# Side-chain replacements in a nanobody against a Pseudocercospora YCII-related protein

The site on this YCII-related domain-containing protein from Pseudocercospora mixes nonpolar and aromatic groups on helices with loops rich in charges and glycines. A binder has to cover the nonpolar surface without stranding nearby charged or backbone groups away from water.

Target sequence: MSESNTWLVQVTANPEKYDVIRTHGKAHLEYNKSLVDSGILILGGPTLVRQPDPNAGKGLEVAGYFAVLRVETEHQARKAISENPFSQHGLWDYESAFVAPFRCTMSSGGN

Starting nanobody (VHH): QVQLQESGGGLVQAGGSLRLSCAASRSINIFLAVNWYRQPPGMQRELVATIYALGITKYADSVKGRFTISRDRARNTVYLQMNSLKPEDTGVYYCNAFRADFESGDFDDYWGQGTQVTVSS

Predicted structure:
Amino acid sequence: MSESNTWLVQVTANPEKYDVIRTHGKAHLEYNKSLVDSGILILGGPTLVRQPDPNAGKGLEVAGYFAVLRVETEHQARKAISENPFSQHGLWDYESAFVAPFRCTMSSGGN
Amino acid sequence: QVQLQESGGGLVQAGGSLRLSCAASRSINIFLAVNWYRQPPGMQRELVATIYALGITKYADSVKGRFTISRDRARNTVYLQMNSLKPEDTGVYYCNAFRADFESGDFDDYWGQGTQVTVSS
């Protein structure tokens, strides 16, 4: 039985390192999928410079990342972020990540 | 499908100027970065300039102070203003745009066909 501890995590991306997305984006997604499959990553995705135009097609102006992680301790949450390929290749400033205990009390479901 | 079309190349005397344009068939707001590369005769393609989504620009040392990358989001166009041109700036200039689609997992580069720049001494 896993613990119910969850952590809100927010990191910023260094725009000088955006080439890391080109070279490691698939590894980043594979890492995140492994965390989903193990029950660690509950919710996650890039934070953006601006809201996309719904008519402009796919593609995001990434500013950082937001996640909710299910792990026992803050250290484990920080470790999960630090081991992401985007952290390991210098895109994310994981050492300055915002990490806080979190509890979801409201959710719309559905979407 | 994103298509990129470069224009503005040509023959110019050393010390002259050219402005290259890269027009996108779709909004340039979907790109994390737009780049200009060049390929000198008989050499590997090299990065010349970058403009990122946040507006930060970067330049190869060989062009700093002479070249300026800019964009016009309304016209879906990125420009490379090239001043004080030298014979070593001769080459084919390519526009490249990088899109990250985190939903589909596609991290795609789009390339134009290139435009020739020839700088005579």

Numbering is sequential along each chain, rather than by an antibody scheme. All structures and binding effects here are computed from a model's assessment of the interface, not measured. Replacements are always in the binder, and each design is built from and compared with the running best, initially the starting nanobody.

## Design 1: G105F

G105F adds an aromatic ring in CDR3, where the glycine backbone hydrogen-bonds to target K26. The design scores below the running best and is dropped. It has no reliable pose, but the loop may need glycine's small size or conformational freedom here.

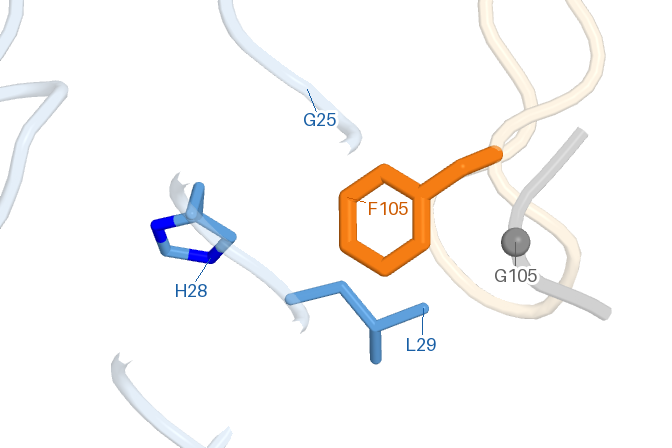
G105F near target G25, H28 and L29, with the old side chain in gray, the new one in orange and target residues in blue. Only one of the repeated predictions is pictured each time, with dashes for its possible hydrogen bonds; the text follows the consensus of the predictions, so the two can differ.

## Design 2: A53L and D109Y

A53L enlarges a CDR2 alanine lying against target E61, while D109Y removes a CDR3 salt bridge to target R22. The modelled interaction gets weaker, and neither is kept. The binding geometry is uncertain; crowding at E61 and loss of the charge pair are both plausible causes.

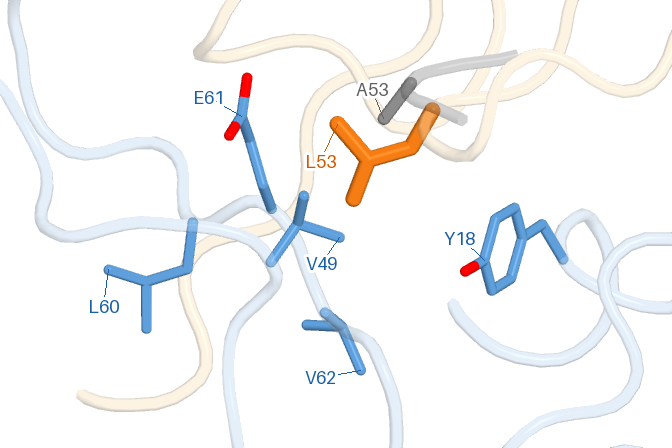
A53L with target Y18, V49, L60, E61 and V62.

## Design 3: F31R

F31R puts a positive charge in CDR1, where the phenylalanine only grazes target E61. This design comes out behind in the prediction and is set aside. No dependable pose shows a charge pair with E61, and so light an original contact does not explain the loss.

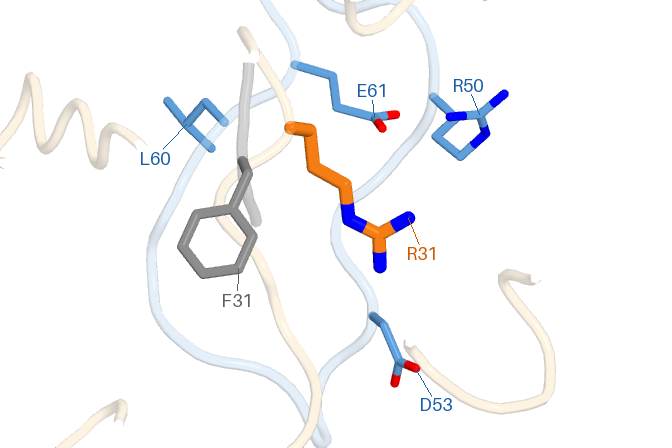
F31R with target R50, D53, L60 and E61.

## Design 4: S27R

S27R lengthens a CDR1 serine in marginal contact with target A56. The replacement is predicted to weaken binding, so serine stays. The model cannot place the variant with confidence; one possibility is that arginine suits this loop poorly, with target K58 nearby.

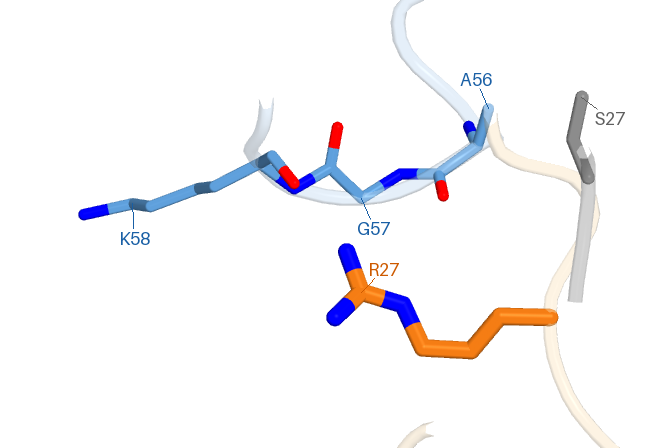
S27R laid onto the earlier design's pose, with target A56, G57 and K58.

## Design 5: I30P

I30P introduces proline in CDR1, where isoleucine rests against target A56 and K58. The design scores about level with the running best and is not adopted. Proline keeps A56 and touches G59 instead of K58, suggesting that isoleucine's particular shape is dispensable.

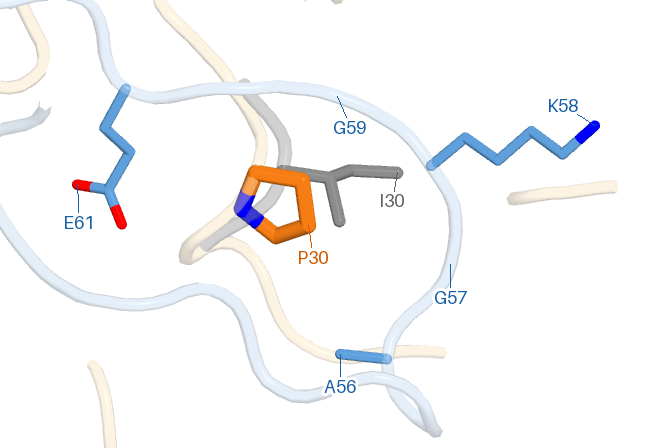
I30P beside the target loop at A56, G57, K58, G59 and E61.

## Design 6: G105R

G105R places a long, charged side chain on the glycine whose backbone bonds to target K26. The modelled interaction weakens, and glycine is retained. The pose is again unresolved. Since phenylalanine also loses here, size or backbone restriction is a likelier cause than charge.

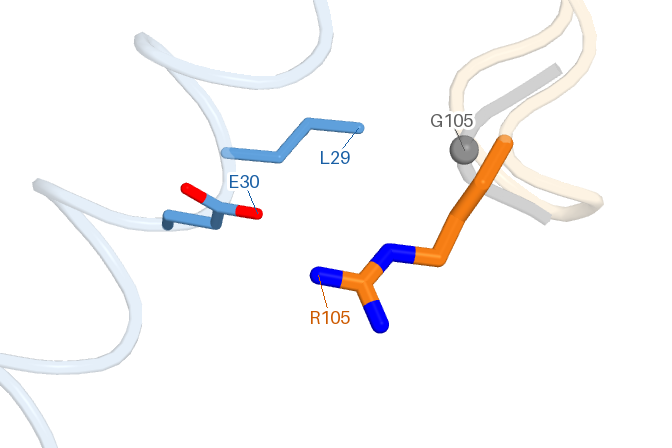
G105R with target L29 and E30.

## Design 7: F107K

F107K replaces a CDR3 ring that covers target I21, G25, K26 and L29. The variant scores below the running best and is discarded. Its placement is uncertain, but lysine would probably cover this helical surface less well while bringing positive charge toward target R22 and K26.

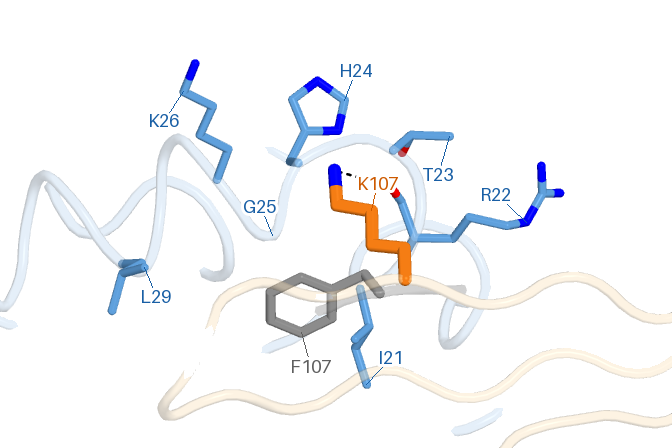
F107K against the target stretch from I21 to L29.

## Design 8: L32Y and Y52A

L32Y enlarges a CDR1 leucine that meets target I21, E61 and V62; Y52A removes a CDR2 ring contacting target Y18. Together they are predicted to weaken binding and are not kept. No trustworthy pose emerges, and either crowding at position 32 or the lost aromatic contact could be responsible.

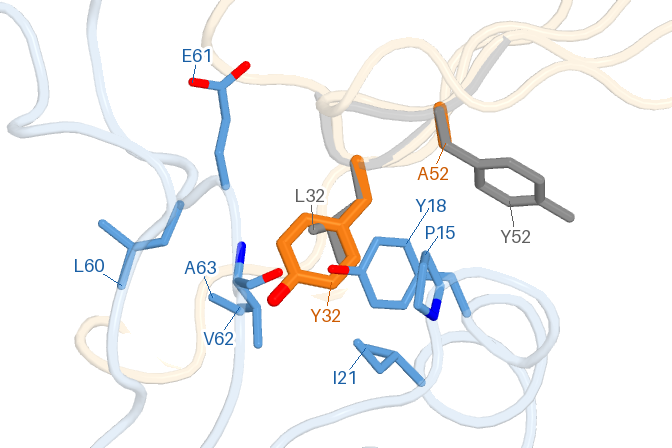
L32Y and Y52A laid onto the earlier design's pose, with target residues including Y18, I21, E61 and V62.

## Design 9: F31Q

F31Q substitutes a neutral amide for the ring that brushes target E61. The design falls behind in the prediction, leaving the start as the running best. Its contacts cannot be assigned reliably. With both arginine and glutamine disfavored, the phenylalanine may support the shape of CDR1 itself.

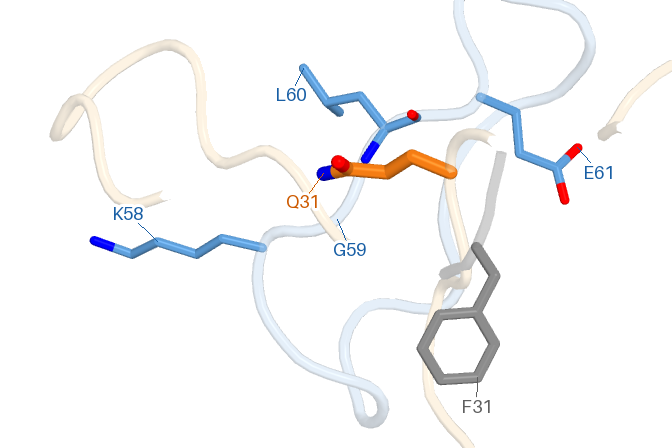
F31Q with target K58, G59, L60 and E61.

## Design 10: R99Q

R99Q neutralizes a CDR3 arginine that hydrogen-bonds to the backbone of target K58 and lies against K58 and G59. The modelled interaction gets stronger, and this becomes the running best. Glutamine keeps only the G59 contact, while binder I30 gains target G57. Removing a positive charge beside the target lysine may outweigh the lost hydrogen bond.

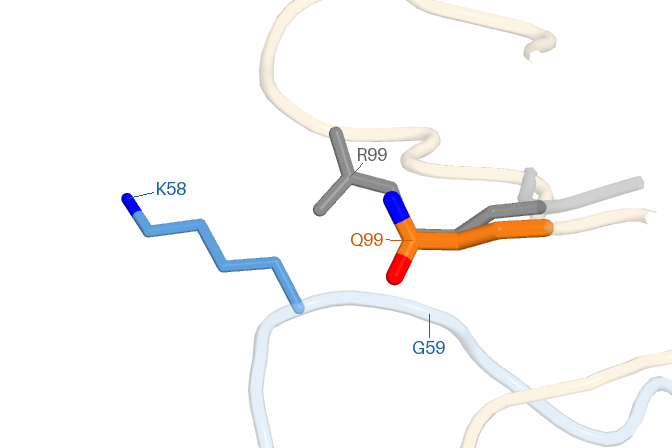
R99Q with target K58 and G59.

## Design 11: A53W and F107K

A53W puts an indole in place of the alanine touching target E61, and F107K removes the ring beside the target's I21–L29 stretch. The pair scores far below the running best and is rejected. No credible pose is found. F107K is unfavorable alone, and tryptophan may add crowding, although its share is not isolated.

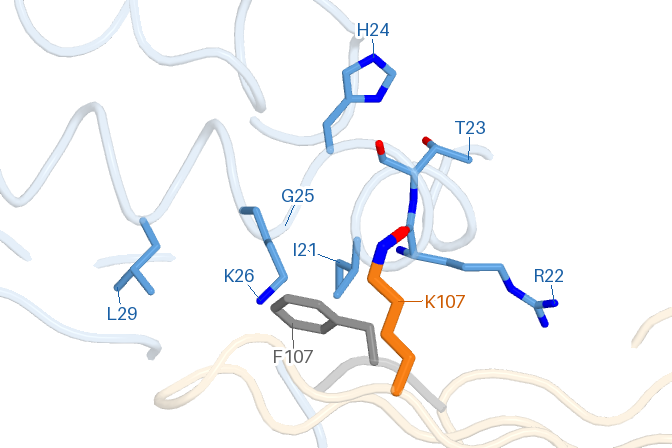
F107K with target I21, R22, G25, K26, L29 and their neighbors.

## Design 12: F98W

F98W enlarges a CDR3 ring lying on target I21 and R22. Predicted binding is essentially unchanged, so phenylalanine stays. Tryptophan keeps both contacts and reaches target Y18 and D19. Elsewhere, binder Y52 gains target D19, I56 gains E16, and G105 makes a backbone hydrogen bond with K26. However, binder N29 and R73 lose contact with target R50, and I30 with G57, so gains and losses may cancel.

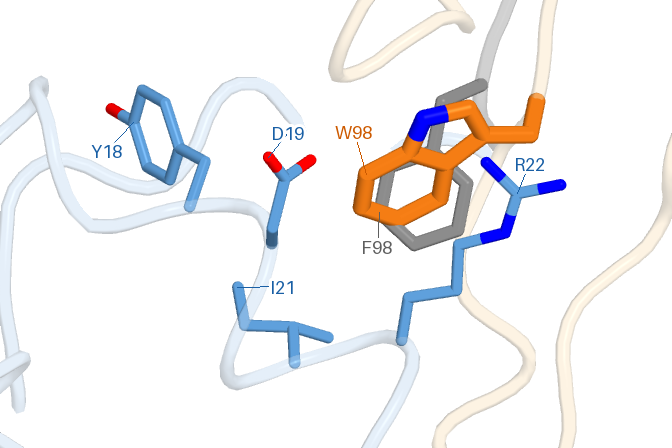
F98W with target Y18, D19, I21 and R22.

## Design 13: I30T and L54N

I30T adds a hydroxyl where isoleucine touches target A56, G57 and G59; L54N replaces a CDR2 leucine contacting target P15 and V49. The design comes out ahead in the prediction, and both are carried forward. Threonine keeps A56 and G59, asparagine only skims P15 and V49, and binder E103 loses a salt bridge to target K58. These reduced contacts do not explain the gain, though smaller polar groups may suit partly exposed positions.

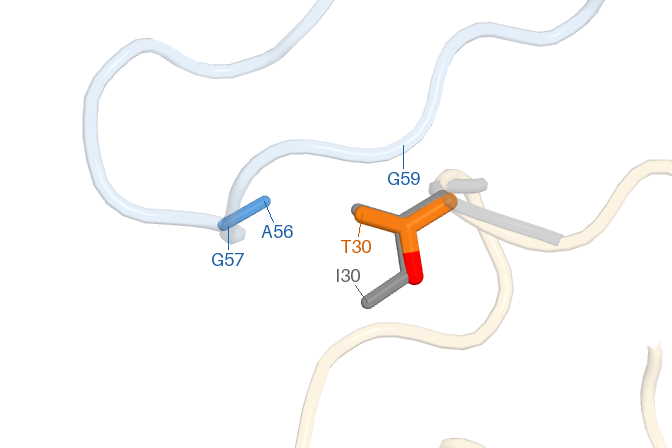
I30T with target A56, G57 and G59.

## Design 14: D101F

D101F exchanges a CDR3 aspartate lying against target K58 for an aromatic ring. The replacement is predicted to strengthen binding and joins the running best. Phenylalanine contacts K58 and G59, plausibly covering the lysine's aliphatic stem and the adjacent backbone. Binder S27 and N29 also gain hydrogen bonds to target D53, while F107 loses target I21, so some benefit may come from a shifted fit.

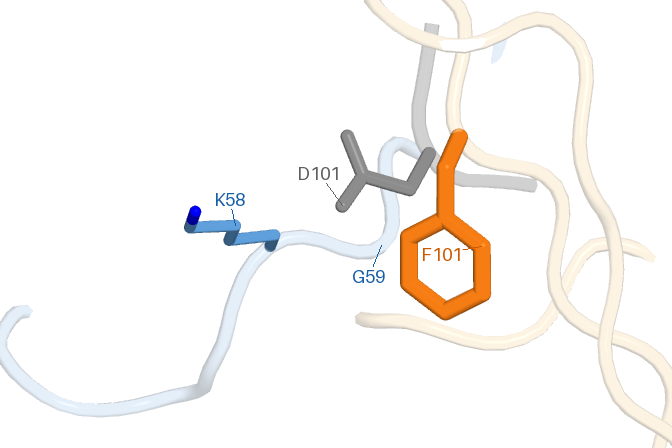
D101F with target K58 and G59.

## Design 15: N54R

N54R lengthens the CDR2 asparagine, which now touches target P15. It scores below the running best, and asparagine stays. Arginine reaches target V49 and A63, binder I56 picks up P15, and G105 bonds backbone to backbone with target K26. The hydrogen bonds from binder S27 and N29 to target D53 disappear, which, together with a charge beside nonpolar residues, may explain the loss.

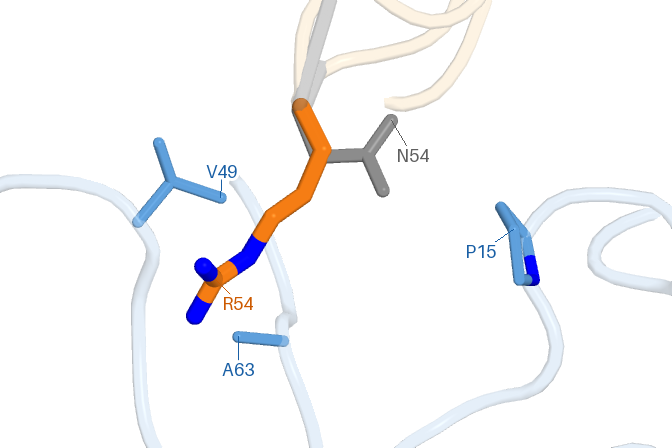
N54R with target P15, V49 and A63.

## Design 16: V34M and I56S

V34M alters a CDR1 residue with no consistent target contact, and I56S shortens a CDR2 residue at the fringe of target P15. The modelled interaction strengthens, and both enter the running best. Neither position changes its contacts. Binder T30, however, gains hydrogen bonds to the backbone of target A56 and G59, while N54 loses target P15 and F98 loses I21. The benefit is probably indirect and cannot be assigned to either replacement.

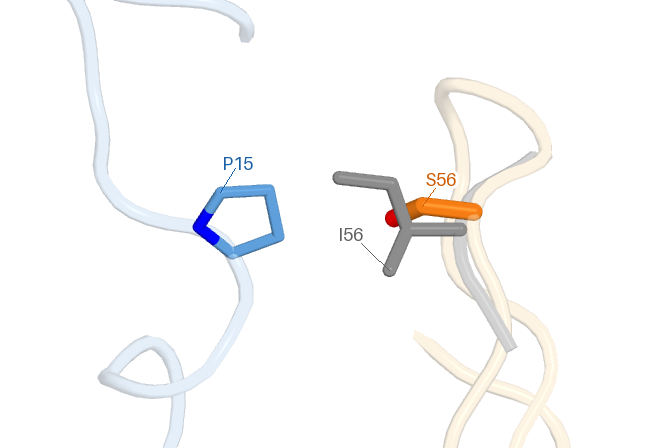
I56S with target P15.

## Design 17: R26H and L32Y

R26H replaces a CDR1 arginine hydrogen-bonded to the backbone of target N55; L32Y enlarges the leucine now meeting target Y18, E61 and V62. The design comes out far behind in the prediction and is dropped. Its pose is indeterminate. Both designs containing L32Y lose, consistent with limited room, but each carries another replacement that could be the cause.

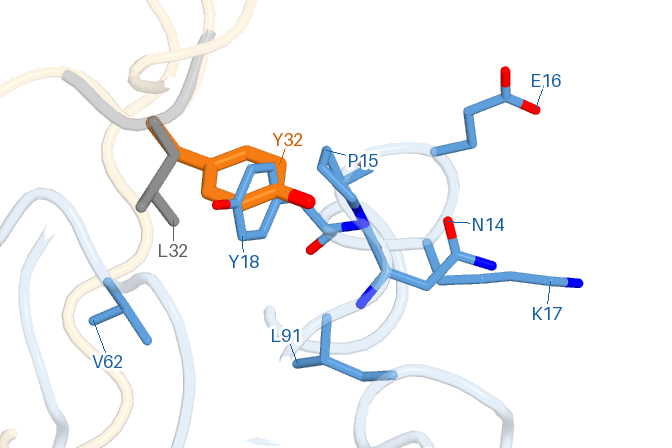
L32Y laid onto the earlier design's pose, with target residues including P15, Y18, V62 and L91.

## Design 18: T30I

T30I restores isoleucine where threonine touches target A56 and hydrogen-bonds to the backbone of A56 and G59. The modelled interaction gets weaker, so threonine remains. Isoleucine touches both residues without those bonds. Binder Q99 gains target G59, but S27 and N29 lose their bonds to target D53. This isolated reversal suggests that the hydroxyl helps seat CDR1 in the current design.

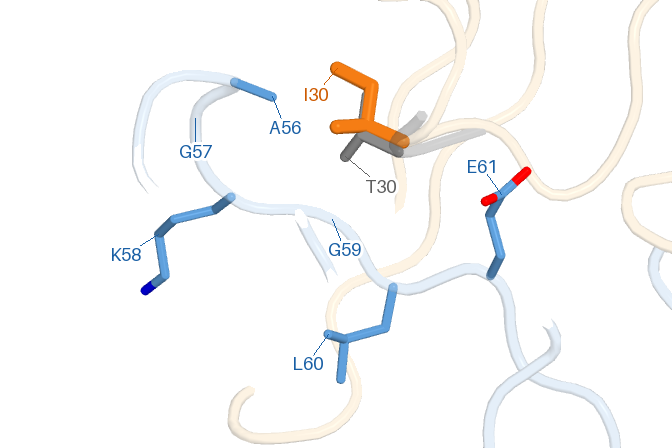
T30I beside the target loop from A56 to E61.

## Design 19: F102H

F102H changes a CDR3 ring surrounded by target I21, H28, P46, V62, F86 and W92. The variant scores far below the running best and is not kept. The model finds no convincing pose. The smaller, polar imidazole would probably fill this largely nonpolar pocket poorly and cost more to remove from water.

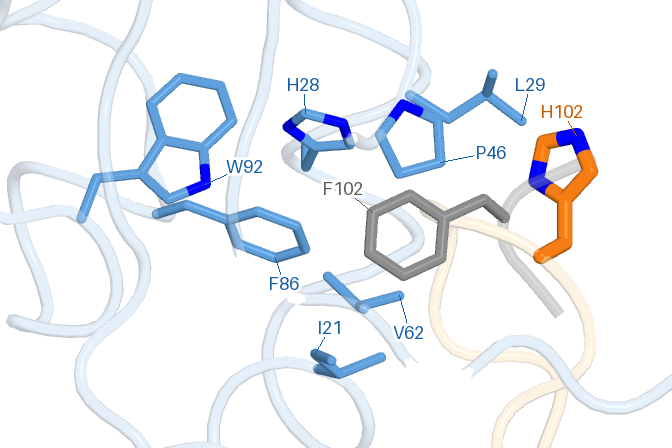
F102H with target I21, H28, L29, P46, V62, F86 and W92.

## The final design and what the target asks of a binder

The overall best is design 16, carrying I30T, V34M, L54N, I56S, R99Q and D101F. It scores far above the start, and its interface is predicted with confidence.

Final sequence: QVQLQESGGGLVQAGGSLRLSCAASRSINTFLAMNWYRQPPGMQRELVATIYANGSTKYADSVKGRFTISRDRARNTVYLQMNSLKPEDTGVYYCNAFQAFFESGDFDDYWGQGTQVTVSS

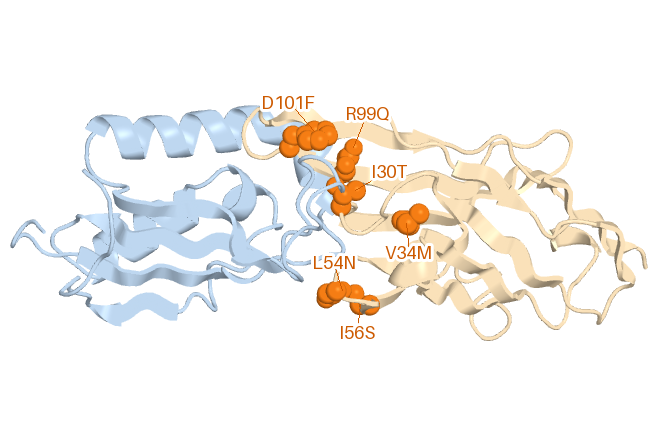
The final complex, with the target in pale blue, the binder in pale orange and side chains that differ from the start as orange spheres.

The predictions favor an aromatic CDR3. Binder F102 fills the pocket lined by target I21, H28, P46, V62, F86 and W92, and F101 covers target K58 and G59. Binder F98 lies on target Y18 and R22, with F107 also against R22; tryptophan at 98 brings no predicted advantage.

Along the target's N55–G59 loop, they favor hydrogen-bonding groups. Binder T30 and R26 bond to the target backbone, while S27 and N29 engage target D53. Binder L32, Y52 and A53 complete the contact around target Y18, E61 and V62. Salt bridges join binder D106 to target K26, D109 to R22, and framework R73 to E61, although R73 also sits near the like charge of target R50. Apart from S27 and T30, these positions are untested or changed only in pairs, so their individual importance is less certain.

The predictions disfavor histidine at binder position 102, lysine at 107, arginine at 27, 54 or 99, bulk in place of G105, and polar replacements for F31. Enlarging L32 or A53 also looks unpromising, though only on evidence from paired replacements.